Q: The surface this nanobody covers is a mostly helical face of its target, a bAvd-like domain-containing protein from the unclassified Parcubacteria group.

The target sequence is MLDYADLVIFQKTYDLTLRMYPVISRFPKNQRYVLGQRIENILVSMILDIVEINKERGRDRSIKMKVLSDNLDDLKVLVRLAKDLRFISIKKYAIFIEKISEIGKLLGGWQKTLI

The starting nanobody is QVQLVESGGGLVQPGGSLRLSCAASGFTFSKYDFAWFRQAPGKEREGVSWLYLLVGAATYVDSVKDRFTISRHNANNTVYLQMNMLKPEDTAIYYCAAVKLTRSGGRASLILYWGQGTQVTVSS

Predicted structure:
Amino acid sequence: MLDYADLVIFQKTYDLTLRMYPVISRFPKNQRYVLGQRIENILVSMILDIVEINKERGRDRSIKMKVLSDNLDDLKVLVRLAKDLRFISIKKYAIFIEKISEIGKLLGGWQKTLI
Amino acid sequence: QVQLVESGGGLVQPGGSLRLSCAASGFTFSKYDFAWFRQAPGKEREGVSWLYLLVGAATYVDSVKDRFTISRHNANNTVYLQMNMLKPEDTAIYYCAAVKLTRSGGRASLILYWGQGTQVTVSS
């Protein structure tokens, strides 16, 4: 009955991914295979893990919640690195970091409801 | 060859309606999620509406909720966006996206196709 599409954290993460993919595709070629690919993998993994957390119970859910939290932290670091390397503008960085922070608040709230 | 072709855009007065179409070909339509995005002049592309395959659910950004309706019509491989009570703020190029998420061999991946867009202008 309750589905992942009804979760605000899923919706926001899915939207962020679709926004970031075209931007990453324009990184310099050598950095696309290192930094860009890492960011893409994190984004898609977060979406899929949210789907799995919504279906899981017990210890497996807790493990996946920790992985999601760690990936979100990693995402913040990598997006800042992309900005510091000037692969994304300060304007795009501000937009992405605001959205990542919003997802983090949703994750924190979601973790509390599942304890 | 994969194609997403948007149509149905145009000039409309505030309070008017438009119905956008996204005709899909070159992939198995029924296995994809769909979304509408828009990009106003000088702004970033933003999500408008999402249609998730497995749950058949539609979601919307708050600014268009209760005014826009996304739907799919499997018989003609087309996704629609019905836009009612249009405002000048809805003026943008509207893009259709087809999305498939997979996990294979422990690796998560995304297939993402974009259309070329259709212009919607809401002006008196």

How does it sit there?

A: CDR2, CDR3, one CDR1 residue and part of the framework meet a largely hydrophobic patch around target Y14, L18, Y21 and V44. Numbering is sequential along each chain, not an antibody scheme. Every structure and binding effect here is computed rather than measured.

Q: The first step mutates the nanobody with D33W/L54Q. What happens?

A: The variant is expected to be a much weaker binder, with no reliable placement on the target. In CDR1, D33 hydrogen-bonds to target Y14, while L54 in CDR2 has no lasting contact. Tryptophan may crowd out that bond, though the two mutations cannot be separated.

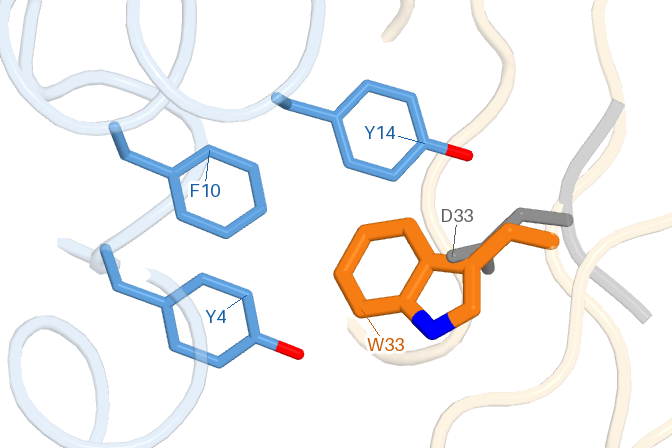
D33W near target Y4, F10 and Y14, with the old side chain gray, the new one orange and target residues blue. In every panel, a dashed line is a polar contact in that particular model; the text counts only contacts that most of the models share.

Q: What about S109K/L112Y in CDR3?

A: This too is expected to be a much weaker binder. S109 only grazes target V44, but L112 rests against target L18 and Y21. Both replacements are larger and might not fit, though the model is too uncertain to show how.

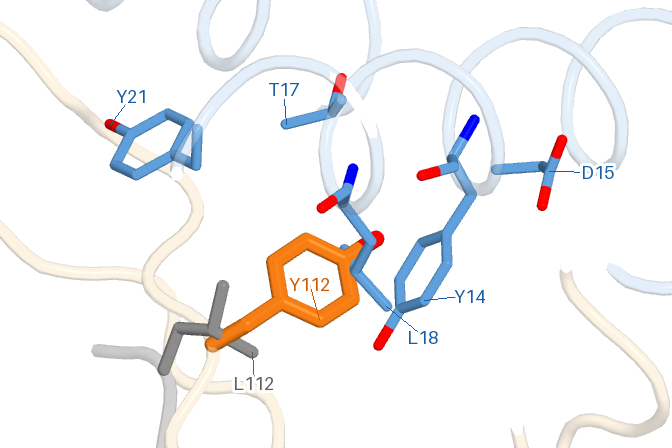
L112Y laid onto the earlier design's pose, near target L18 and Y21.

Q: And V55R alone?

A: It is expected to bind about as well as the start, which remains the running best. V55 in CDR2 has no stable partner. Arginine forms a salt bridge with target D3, and binder L54 gains target D3 and Y4, so extra contacts do not guarantee a predicted gain.

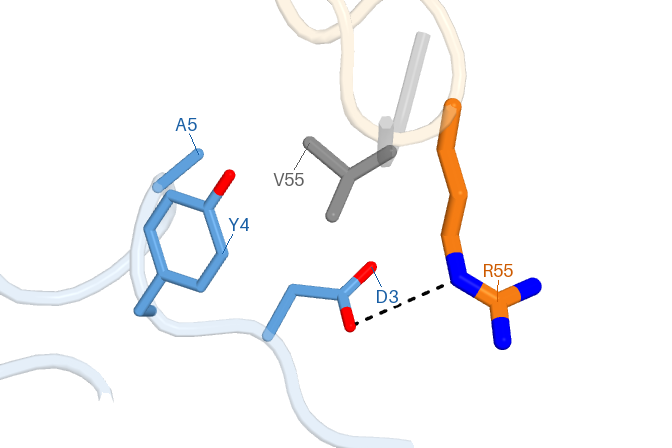
V55R beside target D3, Y4 and A5.

Q: How does Y52L/V55A fare?

A: It is expected to be a weaker binder. In CDR2, Y52 lies against target A5, F10 and Y14; leucine trades A5 for Y4, and A55 makes a backbone hydrogen bond to target Y4. The salt bridge from framework E44 to target K92 disappears, as does binder L101's contact with target Y14, perhaps outweighing the gains.

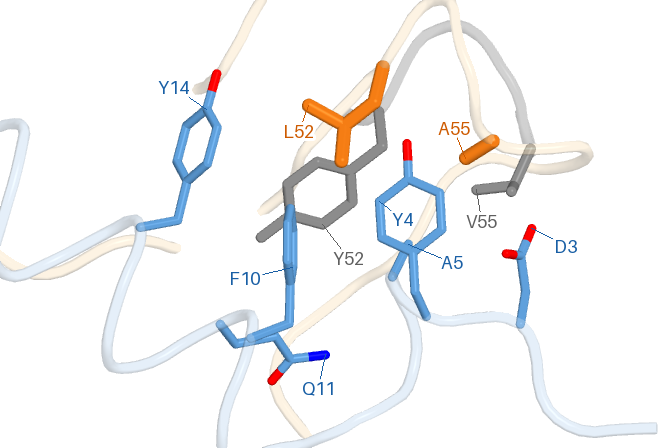
Y52L and V55A near target Y4, F10 and Y14.

Q: What does Y52D/S109I do?

A: A much weaker binder is expected, and no dependable pose emerges. Aspartate puts a charge where a ring met target F10 and Y14, plausibly a poor exchange, although the bulkier I109 could contribute.

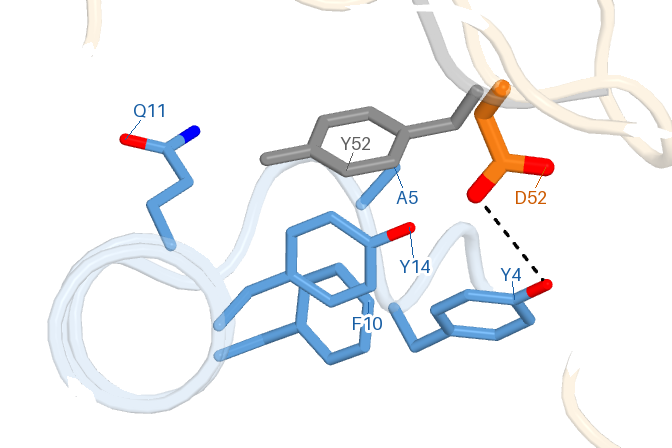
Y52D near target A5, F10 and Y14.

Q: And L54A/L110V?

A: That pair is expected to give a weaker binder. A54 just brushes target Y4. In CDR3, V110 keeps leucine's contacts with target Y21 and V44 and adds target E40, including a backbone hydrogen bond, while binder L101 shifts from target Y14 to L48. These contacts do not clearly explain the decline.

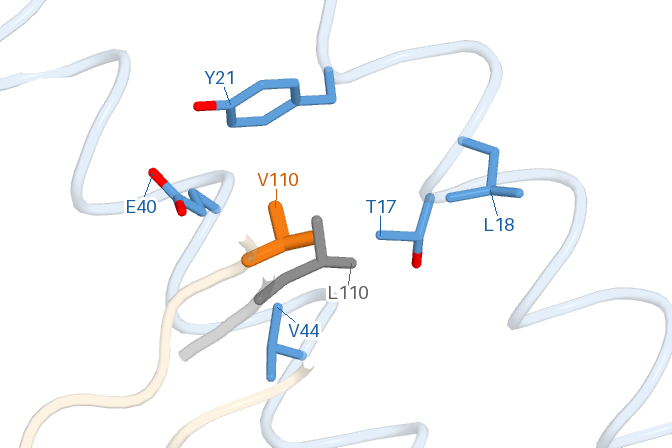
L110V among target Y21, E40 and V44.

Q: What comes of L54Y/R103P?

A: The result is expected to be a weaker binder. R103 in CDR3 leans on target L48 and forms a salt bridge with target D49. Proline loses the bridge and hardly reaches L48, a likely cost. Y54 only skims target Y4, and binder L101 loses target Y14.

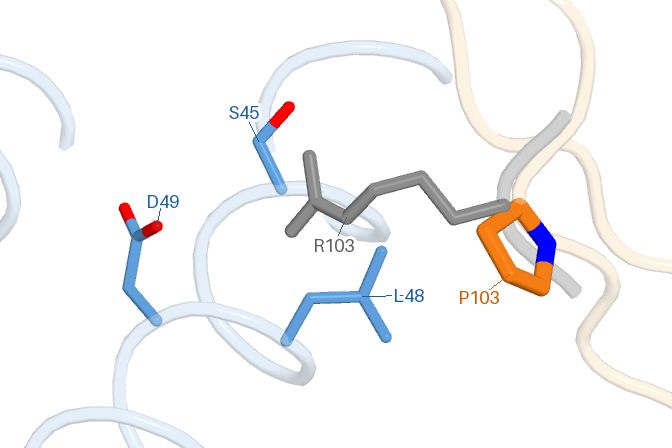
R103P near target S45, L48 and D49.

Q: The next step is D33F/L101T.

A: It is expected to be a much weaker binder, without a trustworthy pose. Phenylalanine cannot make D33's hydrogen bond, and threonine is smaller and more polar than L101, which nestles against target Y14, V44 and I47. Either could be responsible.

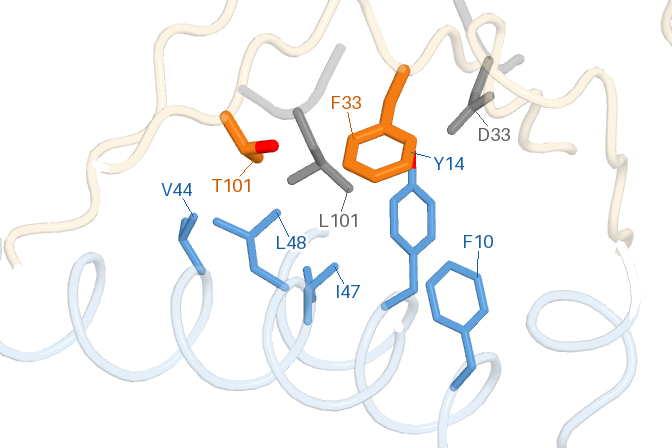
L101T and D33F near target Y14, V44 and I47.

Q: What about V99Y/A108P in CDR3?

A: Again a much weaker binder is expected, and its position is unresolved. V99 touches target Y14 and L18, and A108 touches target V44 and S45. Tyrosine may be too large, or proline may distort the loop.

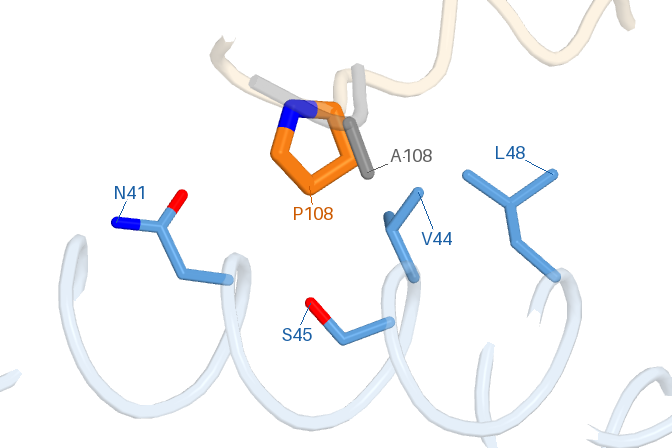
A108P near target N41, V44 and S45.

Q: And Y52D/R107N?

A: This is expected to be a much weaker binder, with no convincing placement. R107 in CDR3 has only glancing contact with target Q37 and N41. Two variants with Y52D now share this outcome, which casts suspicion on the aspartate without isolating it.

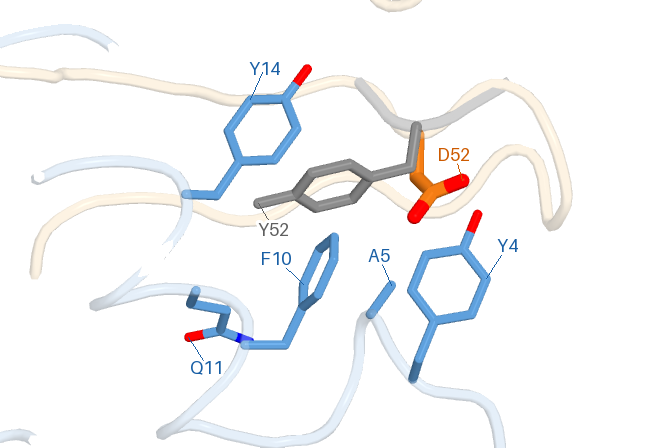
Y52D laid onto the earlier design's pose, near target F10 and Y14.

Q: How does S109I/L110H do?

A: The model expects a much weaker binder and cannot settle on a pose. Polar histidine may suit the pocket between target Y21 and V44 less well than leucine, but S109I also appears in an earlier, similarly poor variant.

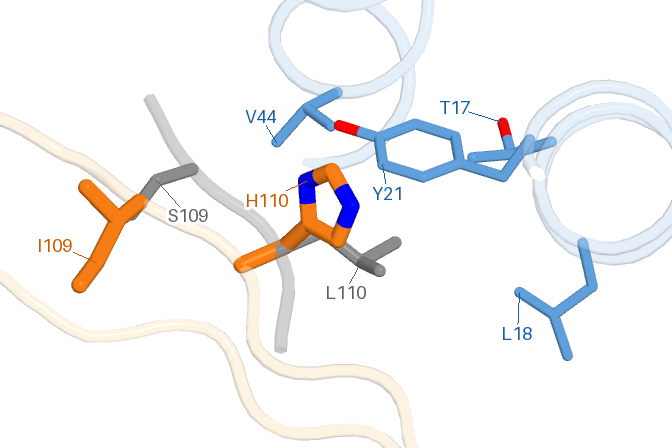
L110H and S109I laid onto the earlier design's pose, near target Y21 and V44.

Q: What happens with V55I/G106R?

A: It is expected to be a stronger binder and becomes the running best. Unlike valine, I55 reaches target L2 and F10. R106 in CDR3 brushes target N41, where glycine had no regular contact. The added hydrophobic packing is a plausible reason, but the mutations share the credit.

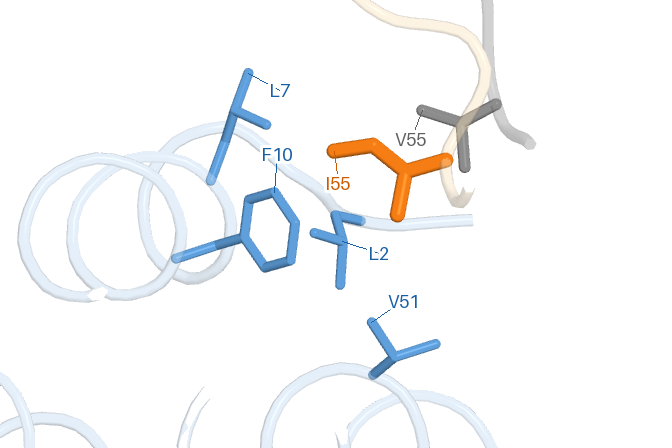
V55I near target L2, F10 and V51, with the old binder laid onto the new pose.

Q: On that design, what does Y52F/L54F do?

A: It is expected to be a much weaker binder. F52 keeps target F10 and Y14, but F54 gives up the contact L54 now makes with target V51. Binder D33, W50 and I55 lose packing against target Y14, Q11 and F10 respectively. New contacts near the target's N-terminus suggest that CDR2 shifts.

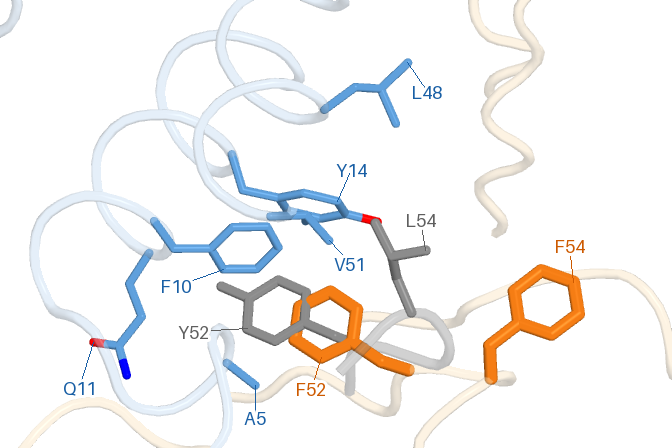
Y52F and L54F near target F10, Y14 and V51.

Q: And L54M/A57K in CDR2?

A: A much weaker binder is expected here too. K57 touches target A5 and forms a salt bridge with target D6, where alanine had no partner. However, M54 leaves target V51, and binder W50, I55 and T59 lose target Q11, F10 and L7 respectively. The new bridge apparently cannot compensate.

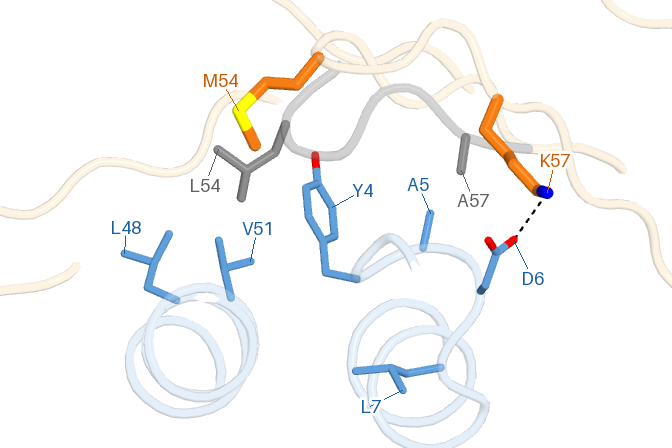
L54M and A57K near target A5, D6 and V51.

Q: What about V99F/T102W in CDR3?

A: The pair is expected to make a much weaker binder. F99 still meets target Y14 and L18, and position 102 stays marginal near target V44. Yet binder D33 and W50 lose packing against target Y14, and A108 loses target S45, as if the added bulk displaces its neighbours.

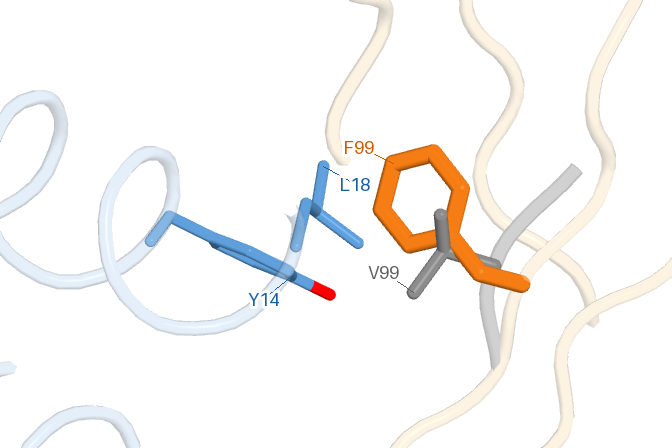
V99F beside target Y14 and L18.

Q: And R106Q/L112R?

A: This is expected to be a much weaker binder, with no credible pose. R106 makes only light contact with target N41, as does L112 with target L18, Y21 and P22. A charge beside that hydrophobic patch may be costly, though losing R106 could also matter.

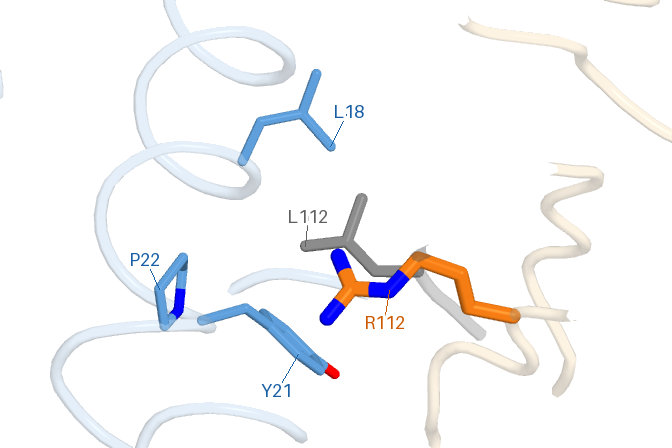
L112R near target L18, Y21 and P22.

Q: What does L110I do by itself?

A: It is expected to be a stronger binder and is carried forward. Isoleucine keeps target Y21 and V44, exchanges target T17 for E40, and moves the backbone hydrogen bond from Y21 to E40. Binder L112 settles against target Y21 and P22. Valine makes the same contacts at 110 in the weaker L54A/L110V, so isoleucine's extra carbon may help, or L54A may account for that loss.

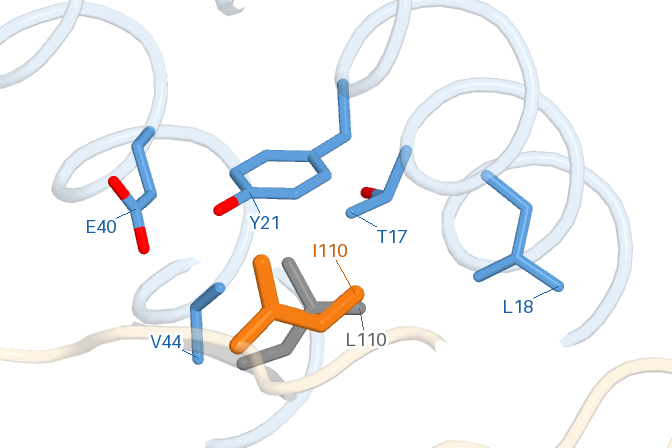
L110I among target Y21, E40 and V44.

Q: And adding A58T/I111T?

A: A stronger binder is expected, making this the running best. Neither position 58 in CDR2 nor 111 in CDR3 has a persistent target contact, before or after. Binder L54 gains target L48, so the effect may be indirect, but the contacts leave it largely unexplained.

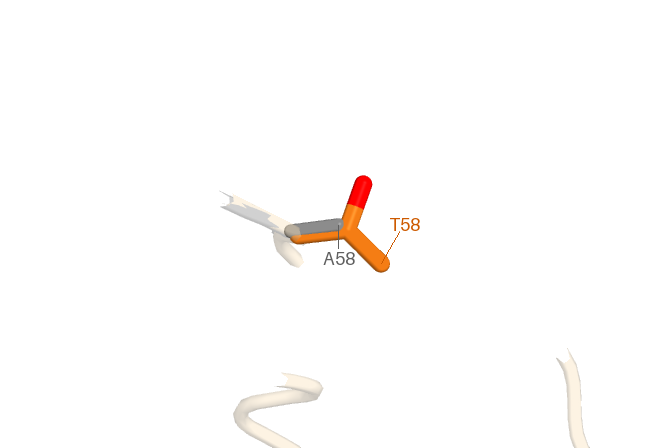
A58T, with no target residue close enough to be drawn.

Q: Which design is best overall?

A: The one carrying V55I/A58T/G106R/L110I/I111T, which is expected to be a much stronger binder than the start and has a confidently modelled interface.

Its sequence is QVQLVESGGGLVQPGGSLRLSCAASGFTFSKYDFAWFRQAPGKEREGVSWLYLLIGATTYVDSVKDRFTISRHNANNTVYLQMNMLKPEDTAIYYCAAVKLTRSGRRASITLYWGQGTQVTVSS

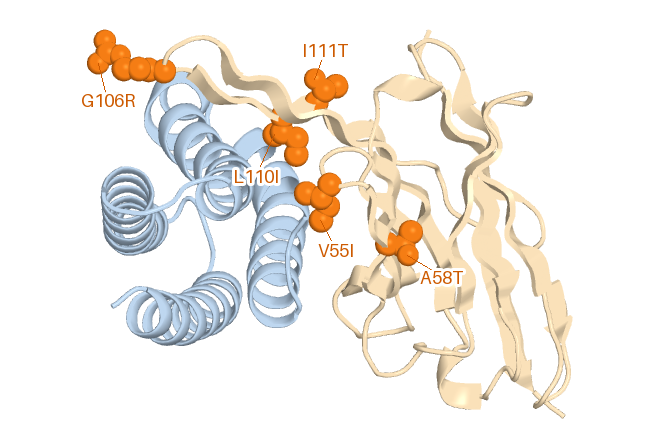
The whole final complex, with the target pale blue, the binder pale orange and side chains that differ from the start as orange spheres.

Q: What does this target want from a binder?

A: The predictions favor closely fitted hydrophobic side chains. Binder W50 and Y52 bring aromatic rings to target Y14, with compact V99 alongside. L54 and I55 cover target F10 and V51, and L101 covers target V44, I47 and L48. I110 and L112 flank target Y21, while framework F37 meets target L18.

The favored designs also keep their polar links: hydrogen bonds from binder D33 to target Y14 and T59 to target Q11, and salt bridges from binder E44 to target K92 and R103 to target D49.

The predictions disfavor rings at binder positions 33 and 99, charges at 52 and 112, proline at 103 or 108, and replacing L54, although all of that evidence comes from paired mutations. New salt bridges near the target's N-terminus bring no predicted benefit in these variants.